Scientist: The target is a DUF924 domain-containing protein from Gammaproteobacteria.

Target sequence: MKTLCHDGGAMNRAEPAWQLILDYWFGTEPDDAICARQQSPIWWSKSLEVDADIRDRFEPFLQVLINGGNRYWLQFAESRLSATIVLDQFSRNIYRDSSIAFNADRLALNWSLSGIEAGMDKQLRPIERVFFYLPLQHAESPDIQRRSVVLYRHLLAQVPAPHRETFAGFLAYAERHAAVIEQFGRFPHRNEVLGRVSTAEELEYLSQPDSGF

The starting design, a 94-residue minibinder: SDDDTPAGFLARIKARLIQVKKDVFGDDGNVTEEKLQKLLKKLQKILKEVKREFRRFGGRGREQFEKMIAHIEARIAAAEAMIEMLREQKREEQ

In silico complex, binder last:
Amino acid sequence: MKTLCHDGGAMNRAEPAWQLILDYWFGTEPDDAICARQQSPIWWSKSLEVDADIRDRFEPFLQVLINGGNRYWLQFAESRLSATIVLDQFSRNIYRDSSIAFNADRLALNWSLSGIEAGMDKQLRPIERVFFYLPLQHAESPDIQRRSVVLYRHLLAQVPAPHRETFAGFLAYAERHAAVIEQFGRFPHRNEVLGRVSTAEELEYLSQPDSGF
Amino acid sequence: SDDDTPAGFLARIKARLIQVKKDVFGDDGNVTEEKLQKLLKKLQKILKEVKREFRRFGGRGREQFEKMIAHIEARIAAAEAMIEMLREQKREEQ
């Protein structure tokens, strides 16, 4: 007798697209601090090889989402997270150094905010919540930036002691974004690609290392 | 001469993989199950050719061939997942 949990087609069945995306982004490591260490080259290195890999594998998927597809993914925390990562993160890999990288930010933010309102972030691993909240960190809004910092502070307070250094780092990153929006009302590092004229104060900020995150 | 080395062959495969994307999606950028099936078929054909040539090179360029095979297999898995995603979307709209 076959059980409903047995997947007799596992050898030939395509993995669900949302799971394939999460497996790519998070790997299989169950410890959140080890996961973050292992995945950091994919997440933060700005590698042309990573950009090309994401573009080659997932660009058509981004196009489906920005054209309004896959709204049924909003019903579940993991599929919503997967869509949020594609809209917020993969768009930046695929369209690096272009204003197009930011075109999906409002959609990603809306899905993150509505997911938080529905309590879906609480169904995710702490390391997954980092990316569930990340669209807030990208918003050029003081109010949303303040919500972002609160969410990362609460997340840090909830993780076990061995993970606190890792999650303190994510909070610090959120605080850096919030500080820039508090000072300028926008991200000066986006000015060139968006065709925005920088102020003298923004030019001084841009002369510093790490001003583009 | 370059065609007779692992690096030369694999450079041609890279170029074909770029062209496959343009051939399938180049006119309007719409992603459909029909286009994804075309993509999948083309990727599977290229994968078979790469595996055949790896054997003909007698193990020369093993690391480069294994990397290319894994890359194409990952793209096949993504295409298969996207096809099922579109089918699920259609079912949910009913």
């Amino acid at each position: 007798m076959k059980t409903l949990c047995h997947d007799g087609g596992a050898m030939n069945r395509a993995e669900p697209a949302w799971q394939l995306i999460l497996d790519y982004w998070f790997g299989t490591e169950p410890d959140d601090a080890i996961c973050a260490r292992q995945q950091s080259p994919i997440w933060w290195s700005k590698s042309l090889e990573v950009d090309a890999d994401i573009r080659d594998r997932f660009e058509p998927f981004l196009q489906v989402l920005i054209n309004g597809g896959n709204r049924y993914w909003l019903q579940f925390a993991e599929s919503r997270l997967s869509a949020t990562i594609v809209l917020d993160q993969f768009s930046r890999n695929i369209y690096r150094d272009s204003s197009i990288a930011f075109n999906a930010d409002r959609l990603a933010l809306n899905w993150s905010l509505s997911g938080i309102e529905a309590g879906m972030d609480k169904q995710l691993r702490p390391i997954e919540r980092v990316f569930f909240y990340l669209p807030l960190q990208h918003a050029e809004s003081p109010d949303i930036q303040r919500r972002s910092v609160v969410l990362y502070r609460h997340l840090l307070a909830q993780v076990p002691a061995p993970h606190r250094e890792t999650f303190a780092g994510f909070l610090a990153y959120a605080e850096r974004h919030a500080a820039v929006i508090e000072q300028f009302g926008r991200f000066p590092h986006r000015n060139e690609v968006l065709g925005r004229v920088s102020t003298a104060e923004e030019l001084e900020y841009l002369s510093q290392p790490d001003s583009g995150f | 001469s370059d065609d007779d080395t692992p690096a030369g062959f694999l450079a041609r495969i890279k170029a074909r993989l770029i062209q496959v994307k343009k051939d399938v999606f180049g006119d309007d950028g719409n992603v459909t199950e029909e286009k994804l099936q075309k993509l999948l078929k083309k990727l599977q054909k290229i994968l078979k050719e790469v595996k055949r040539e790896f054997r003909r090179f007698g193990g020369r360029g093993r690391e480069q061939f294994e990397k290319m095979i894994a890359h194409i297999e990952a793209r096949i898995a993504a295409a298969e997942a996207m096809i099922e995603m579109l089918r699920e979307q259609k079912r949910e709209e009913q």

How does it sit?

Colleague: Every structure and binding effect here is a computer prediction, with nothing measured. The binder lays its third helix across a mostly helical site. At one end, its H71, A74, R75 and A78 meet the target's D56 and R57. Further along, A81, M82, M85 and L86 cover a nonpolar patch including the target's A17, P60, F61, V64 and W73, and then E88, Q89 and E92 reach the target's Y72. Outside that helix, the binder's K21 pairs with the target's E59, and V31 rests on P60 and V64.

Scientist: What does M85A, in the binder's third helix, do?

Colleague: It underperforms in silico. Methionine reaches the target's A17, F61, V64, N70 and W73, while alanine retains only the backbone hydrogen bond to Y72. The long, flexible side chain appears to fill a hydrophobic hollow that a methyl group leaves empty. The starting design remains the incumbent, our best so far.

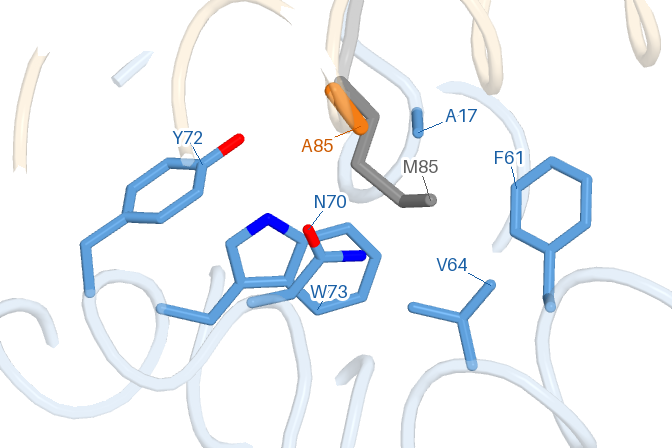
M85A beside target residues A17, F61, V64, N70, Y72 and W73, with the old side chain gray, the new one orange and the target's residues blue. These views use one predicted model apiece and draw its polar contacts as dashes; some don't hold up in repeat predictions, and the text doesn't count them.

Scientist: And A74Y, earlier in that helix?

Colleague: The modelled interface deteriorates sharply. Alanine lies against the target's R57, and with tyrosine the binder has no reliable placement. I infer that the helix passes too close to the target here to admit an aromatic ring.

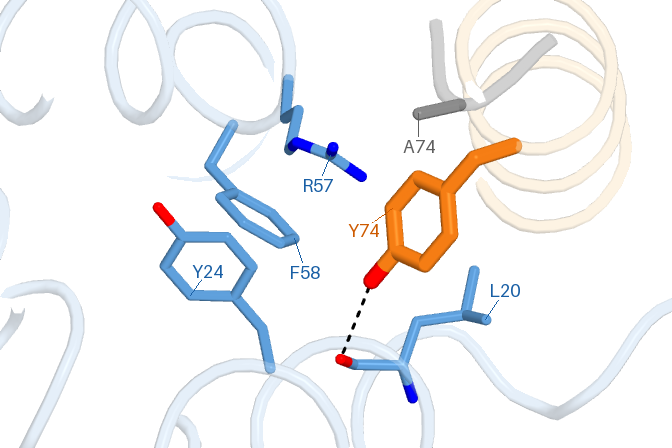
A74Y with the target's L20, Y24, R57 and F58.

Scientist: How about K42A, in the binder's second helix?

Colleague: The score is essentially unchanged. Neither lysine nor alanine makes lasting contact with the target, so this charge seems to contribute little to predicted binding. The replacement is not kept.

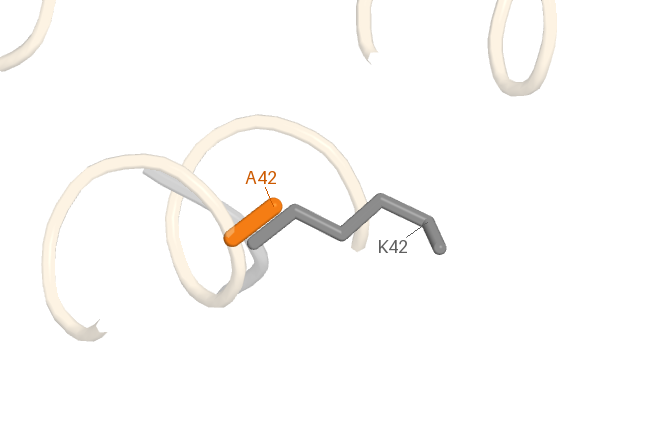
K42A, with no target residue near enough to draw.

Scientist: Back in the third helix, what happens with A81L?

Colleague: That candidate is far inferior by the score. The binder's alanine touches the target's A17, whereas leucine leaves the docking uncertain. Two facing alanines let helices approach closely, and a branched side chain probably wedges them apart, however hydrophobic it is.

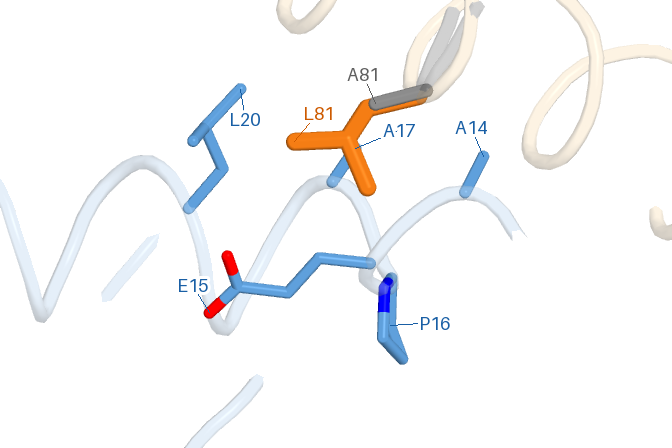
A81L laid onto the earlier design's pose, near the target's A14, E15, P16, A17 and L20.

Scientist: What about the binder's R75F?

Colleague: It underperforms in silico by a wide margin. Arginine packs against the target's D56, without a salt bridge despite their opposite charges. With phenylalanine, no dependable pose emerges. A rigid, broad ring may be unable to settle where a flexible chain lies.

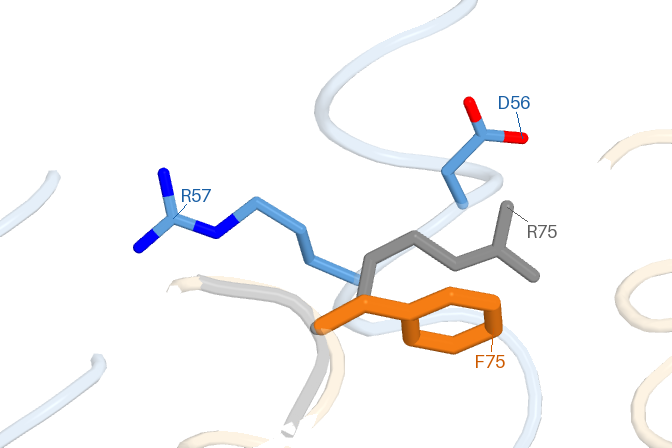
R75F laid onto the earlier design's pose, beside the target's D56 and R57.

Scientist: And D4S, in the loop near the binder's N-terminus?

Colleague: It performs about as well in silico as the incumbent. Aspartate and serine both lack a persistent partner on the target, which probably explains the indifference. We still have the starting sequence.

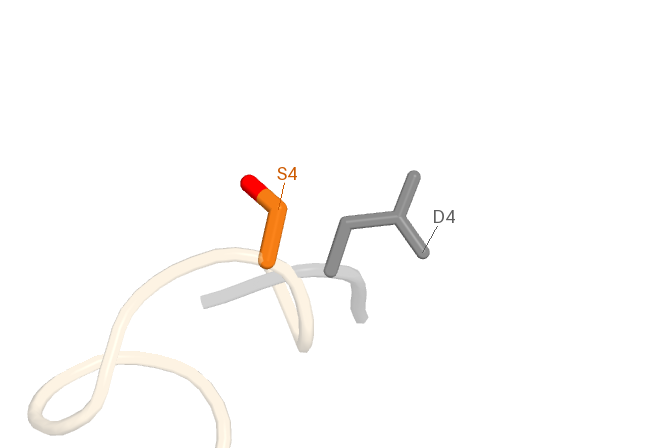
D4S, with no target residue within drawing range.

Scientist: Q89N shortens an amide late in the binder's third helix. How does it fare?

Colleague: The modelled interface holds level. Glutamine packs against the target's G69 and Y72 and hydrogen-bonds to the backbone of N70. Asparagine keeps that bond and trades the packing for contact with N70, including a further hydrogen bond. The exchange looks even, and Q89 stays.

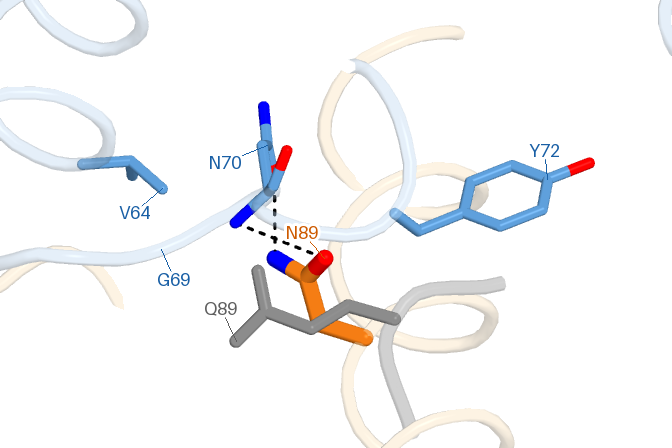
Q89N among the target's V64, G69, N70 and Y72.

Scientist: What does R75M do in the binder?

Colleague: This candidate outperforms the incumbent in silico and takes its place. Methionine packs against the target's D56 as arginine does, and the binder's K21 gains a salt bridge to that aspartate. Removing a neighboring positive charge may let the lysine approach. Phenylalanine removes the charge too, so methionine's slender, flexible shape presumably matters as well.

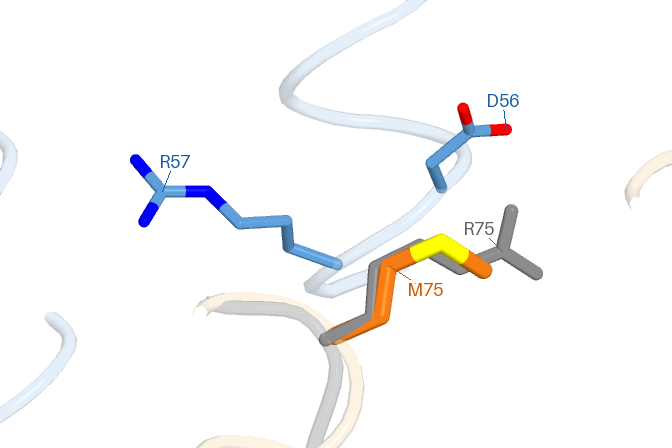
R75M next to the target's D56 and R57.

Scientist: With M75 in place, how does K21Y in the binder's first helix compare?

Colleague: It is much inferior by the score. In the incumbent, lysine hydrogen-bonds to the backbone of the target's R55, lies against D56 and forms a salt bridge with it. The tyrosine candidate cannot be placed with confidence. A neutral ring is likely a poor substitute for a long, positive side chain on this acidic surface.

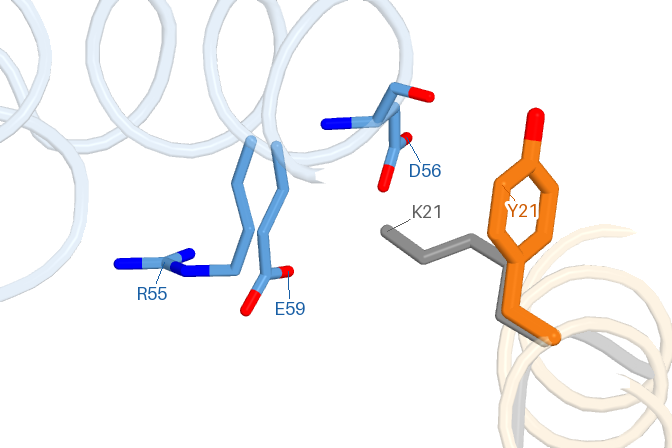
K21Y laid onto the earlier design's pose, with the target's R55, D56 and E59.

Scientist: And H71F, in the binder's third helix?

Colleague: Here the modelled interface deteriorates severely. Histidine sits against the target's D53 and D56 and hydrogen-bonds to D56, while phenylalanine yields no trustworthy arrangement. Its ring has no polar atoms to offer the carboxylates, which suggests that the position needs hydrogen bonding along with packing.

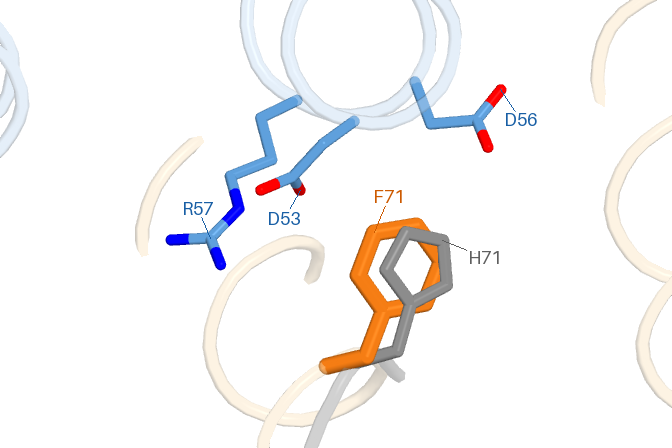
H71F with the target's D53, D56 and R57.

Scientist: What comes of M82L, further along that helix?

Colleague: It is superior by the score. Leucine keeps methionine's contacts with the target's P60 and F61 and adds V64, while the binder's V31 picks up the target's Q63. A compact, branched side chain seems to fit this nonpolar surface more snugly. The incumbent now carries both R75M and M82L.

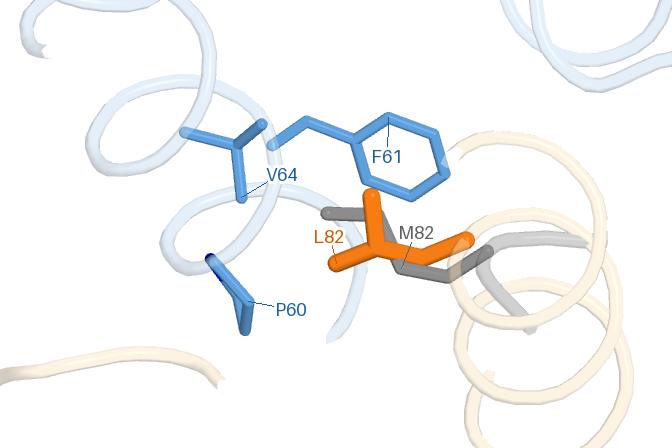
M82L against the target's P60, F61 and V64.

Scientist: How about A78S, one turn back?

Colleague: In silico, it roughly ties with the incumbent. Serine preserves alanine's packing on the target's R57 and adds a hydrogen bond to that residue's backbone. The cost of taking a hydroxyl out of water may cancel the benefit. Alanine is retained.

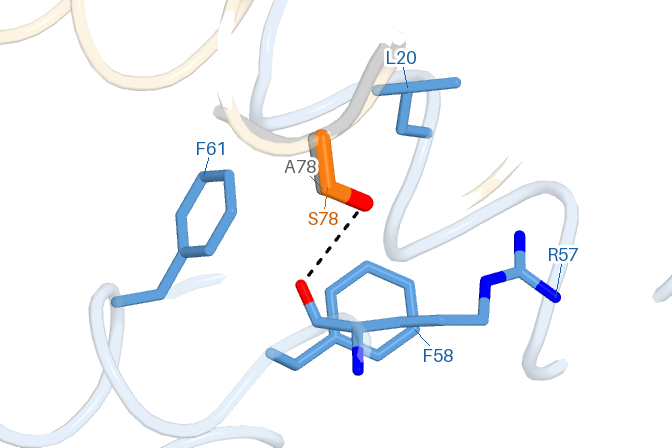
A78S near the target's L20, R57, F58 and F61.

Scientist: What does the binder's K21R do?

Colleague: The score hardly moves. In this incumbent, lysine forms salt bridges with the target's D56 and E59 and a hydrogen bond to the R55 backbone. Arginine keeps only the E59 bridge. Set beside the tyrosine result, that suggests a flexible positive side chain matters more than its exact partners. Lysine stays.

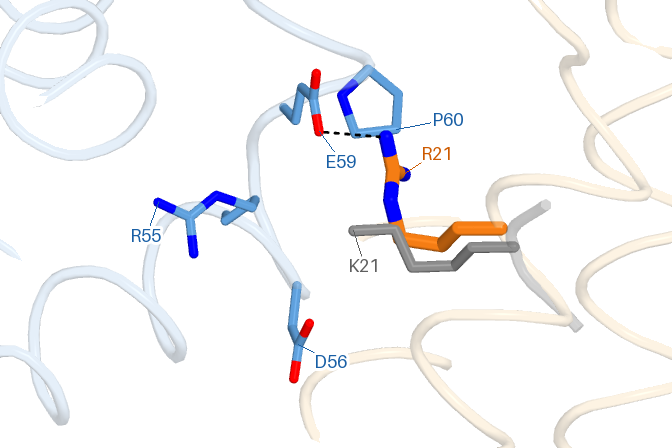
K21R with the target's R55, D56, E59 and P60.

Scientist: And L82W in the binder?

Colleague: It underperforms heavily in silico. Leucine nestles against the target's P60, F61 and V64, but tryptophan leaves the binder without a credible pose. Since methionine and leucine both fit, the space probably suits a medium-sized aliphatic side chain and cannot hold an indole.

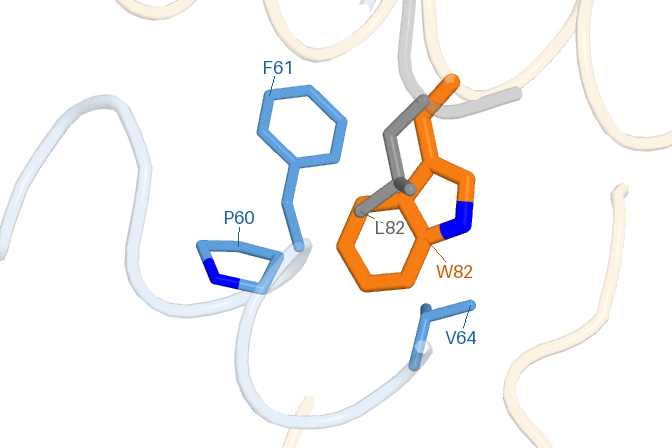
L82W beside the target's P60, F61 and V64.

Scientist: What about E92L, near the binder's C-terminus?

Colleague: The modelled interface is about as good as before. Leucine packs on the target's Y72 just as glutamate does, so the charge seems dispensable. Elsewhere, the binder's L82 loses touch with the target's V64, and the contacts don't explain why. This replacement is not carried forward.

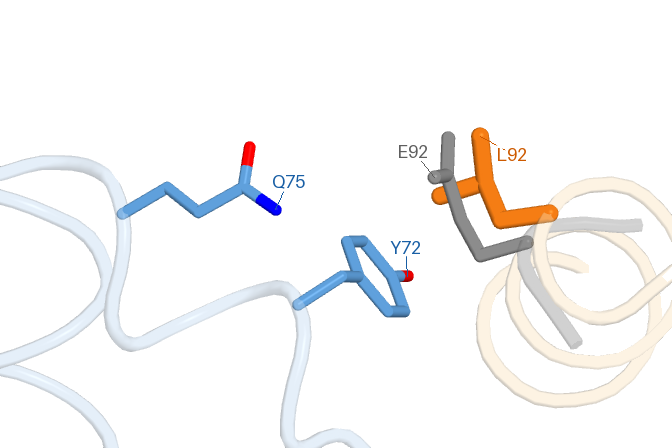
E92L near the target's Y72 and Q75.

Scientist: Which design comes out best overall?

Colleague: The one with R75M and M82L. It is far superior to the start by the score, and its interface is predicted with confidence. Compared with the start, it also has the binder's F25 resting on the target's P60, and H71 hydrogen-bonding to D53 as well as D56.

Its sequence is: SDDDTPAGFLARIKARLIQVKKDVFGDDGNVTEEKLQKLLKKLQKILKEVKREFRRFGGRGREQFEKMIAHIEAMIAAAEALIEMLREQKREEQ

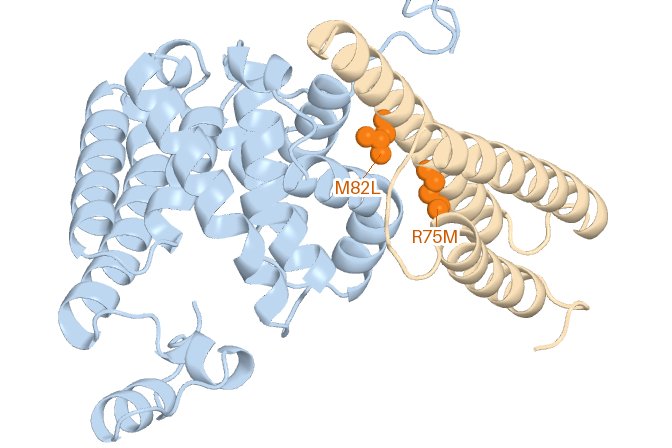
The whole final complex, with the target pale blue, the binder pale orange and the side chains changed by R75M and M82L as orange spheres.

Scientist: So what does this target want from a binder?

Colleague: On the nonpolar patch around the target's P60, F61 and V64, the predictions favor well-fitted hydrophobic side chains: leucine at binder position 82 and the reach of methionine at 85. At the acidic end, around the target's D53, D56 and E59, they favor a hydrogen-bonding histidine at 71, lysine or arginine at 21, and a flexible, neutral methionine at 75. Where the helix runs close to the target's R57 and A17, they favor staying small, with alanine at 74 and 81 and alanine or serine at 78.

Positions 89 and 92 tolerate the replacements tried, as do 4 and 42 away from the interface, and an extra hydrogen bond does not by itself improve predicted binding. The things to avoid are cutting 85 back to alanine, crowding 81 with leucine, and introducing tyrosine at 21 or 74, phenylalanine at 71 or 75, or tryptophan at 82.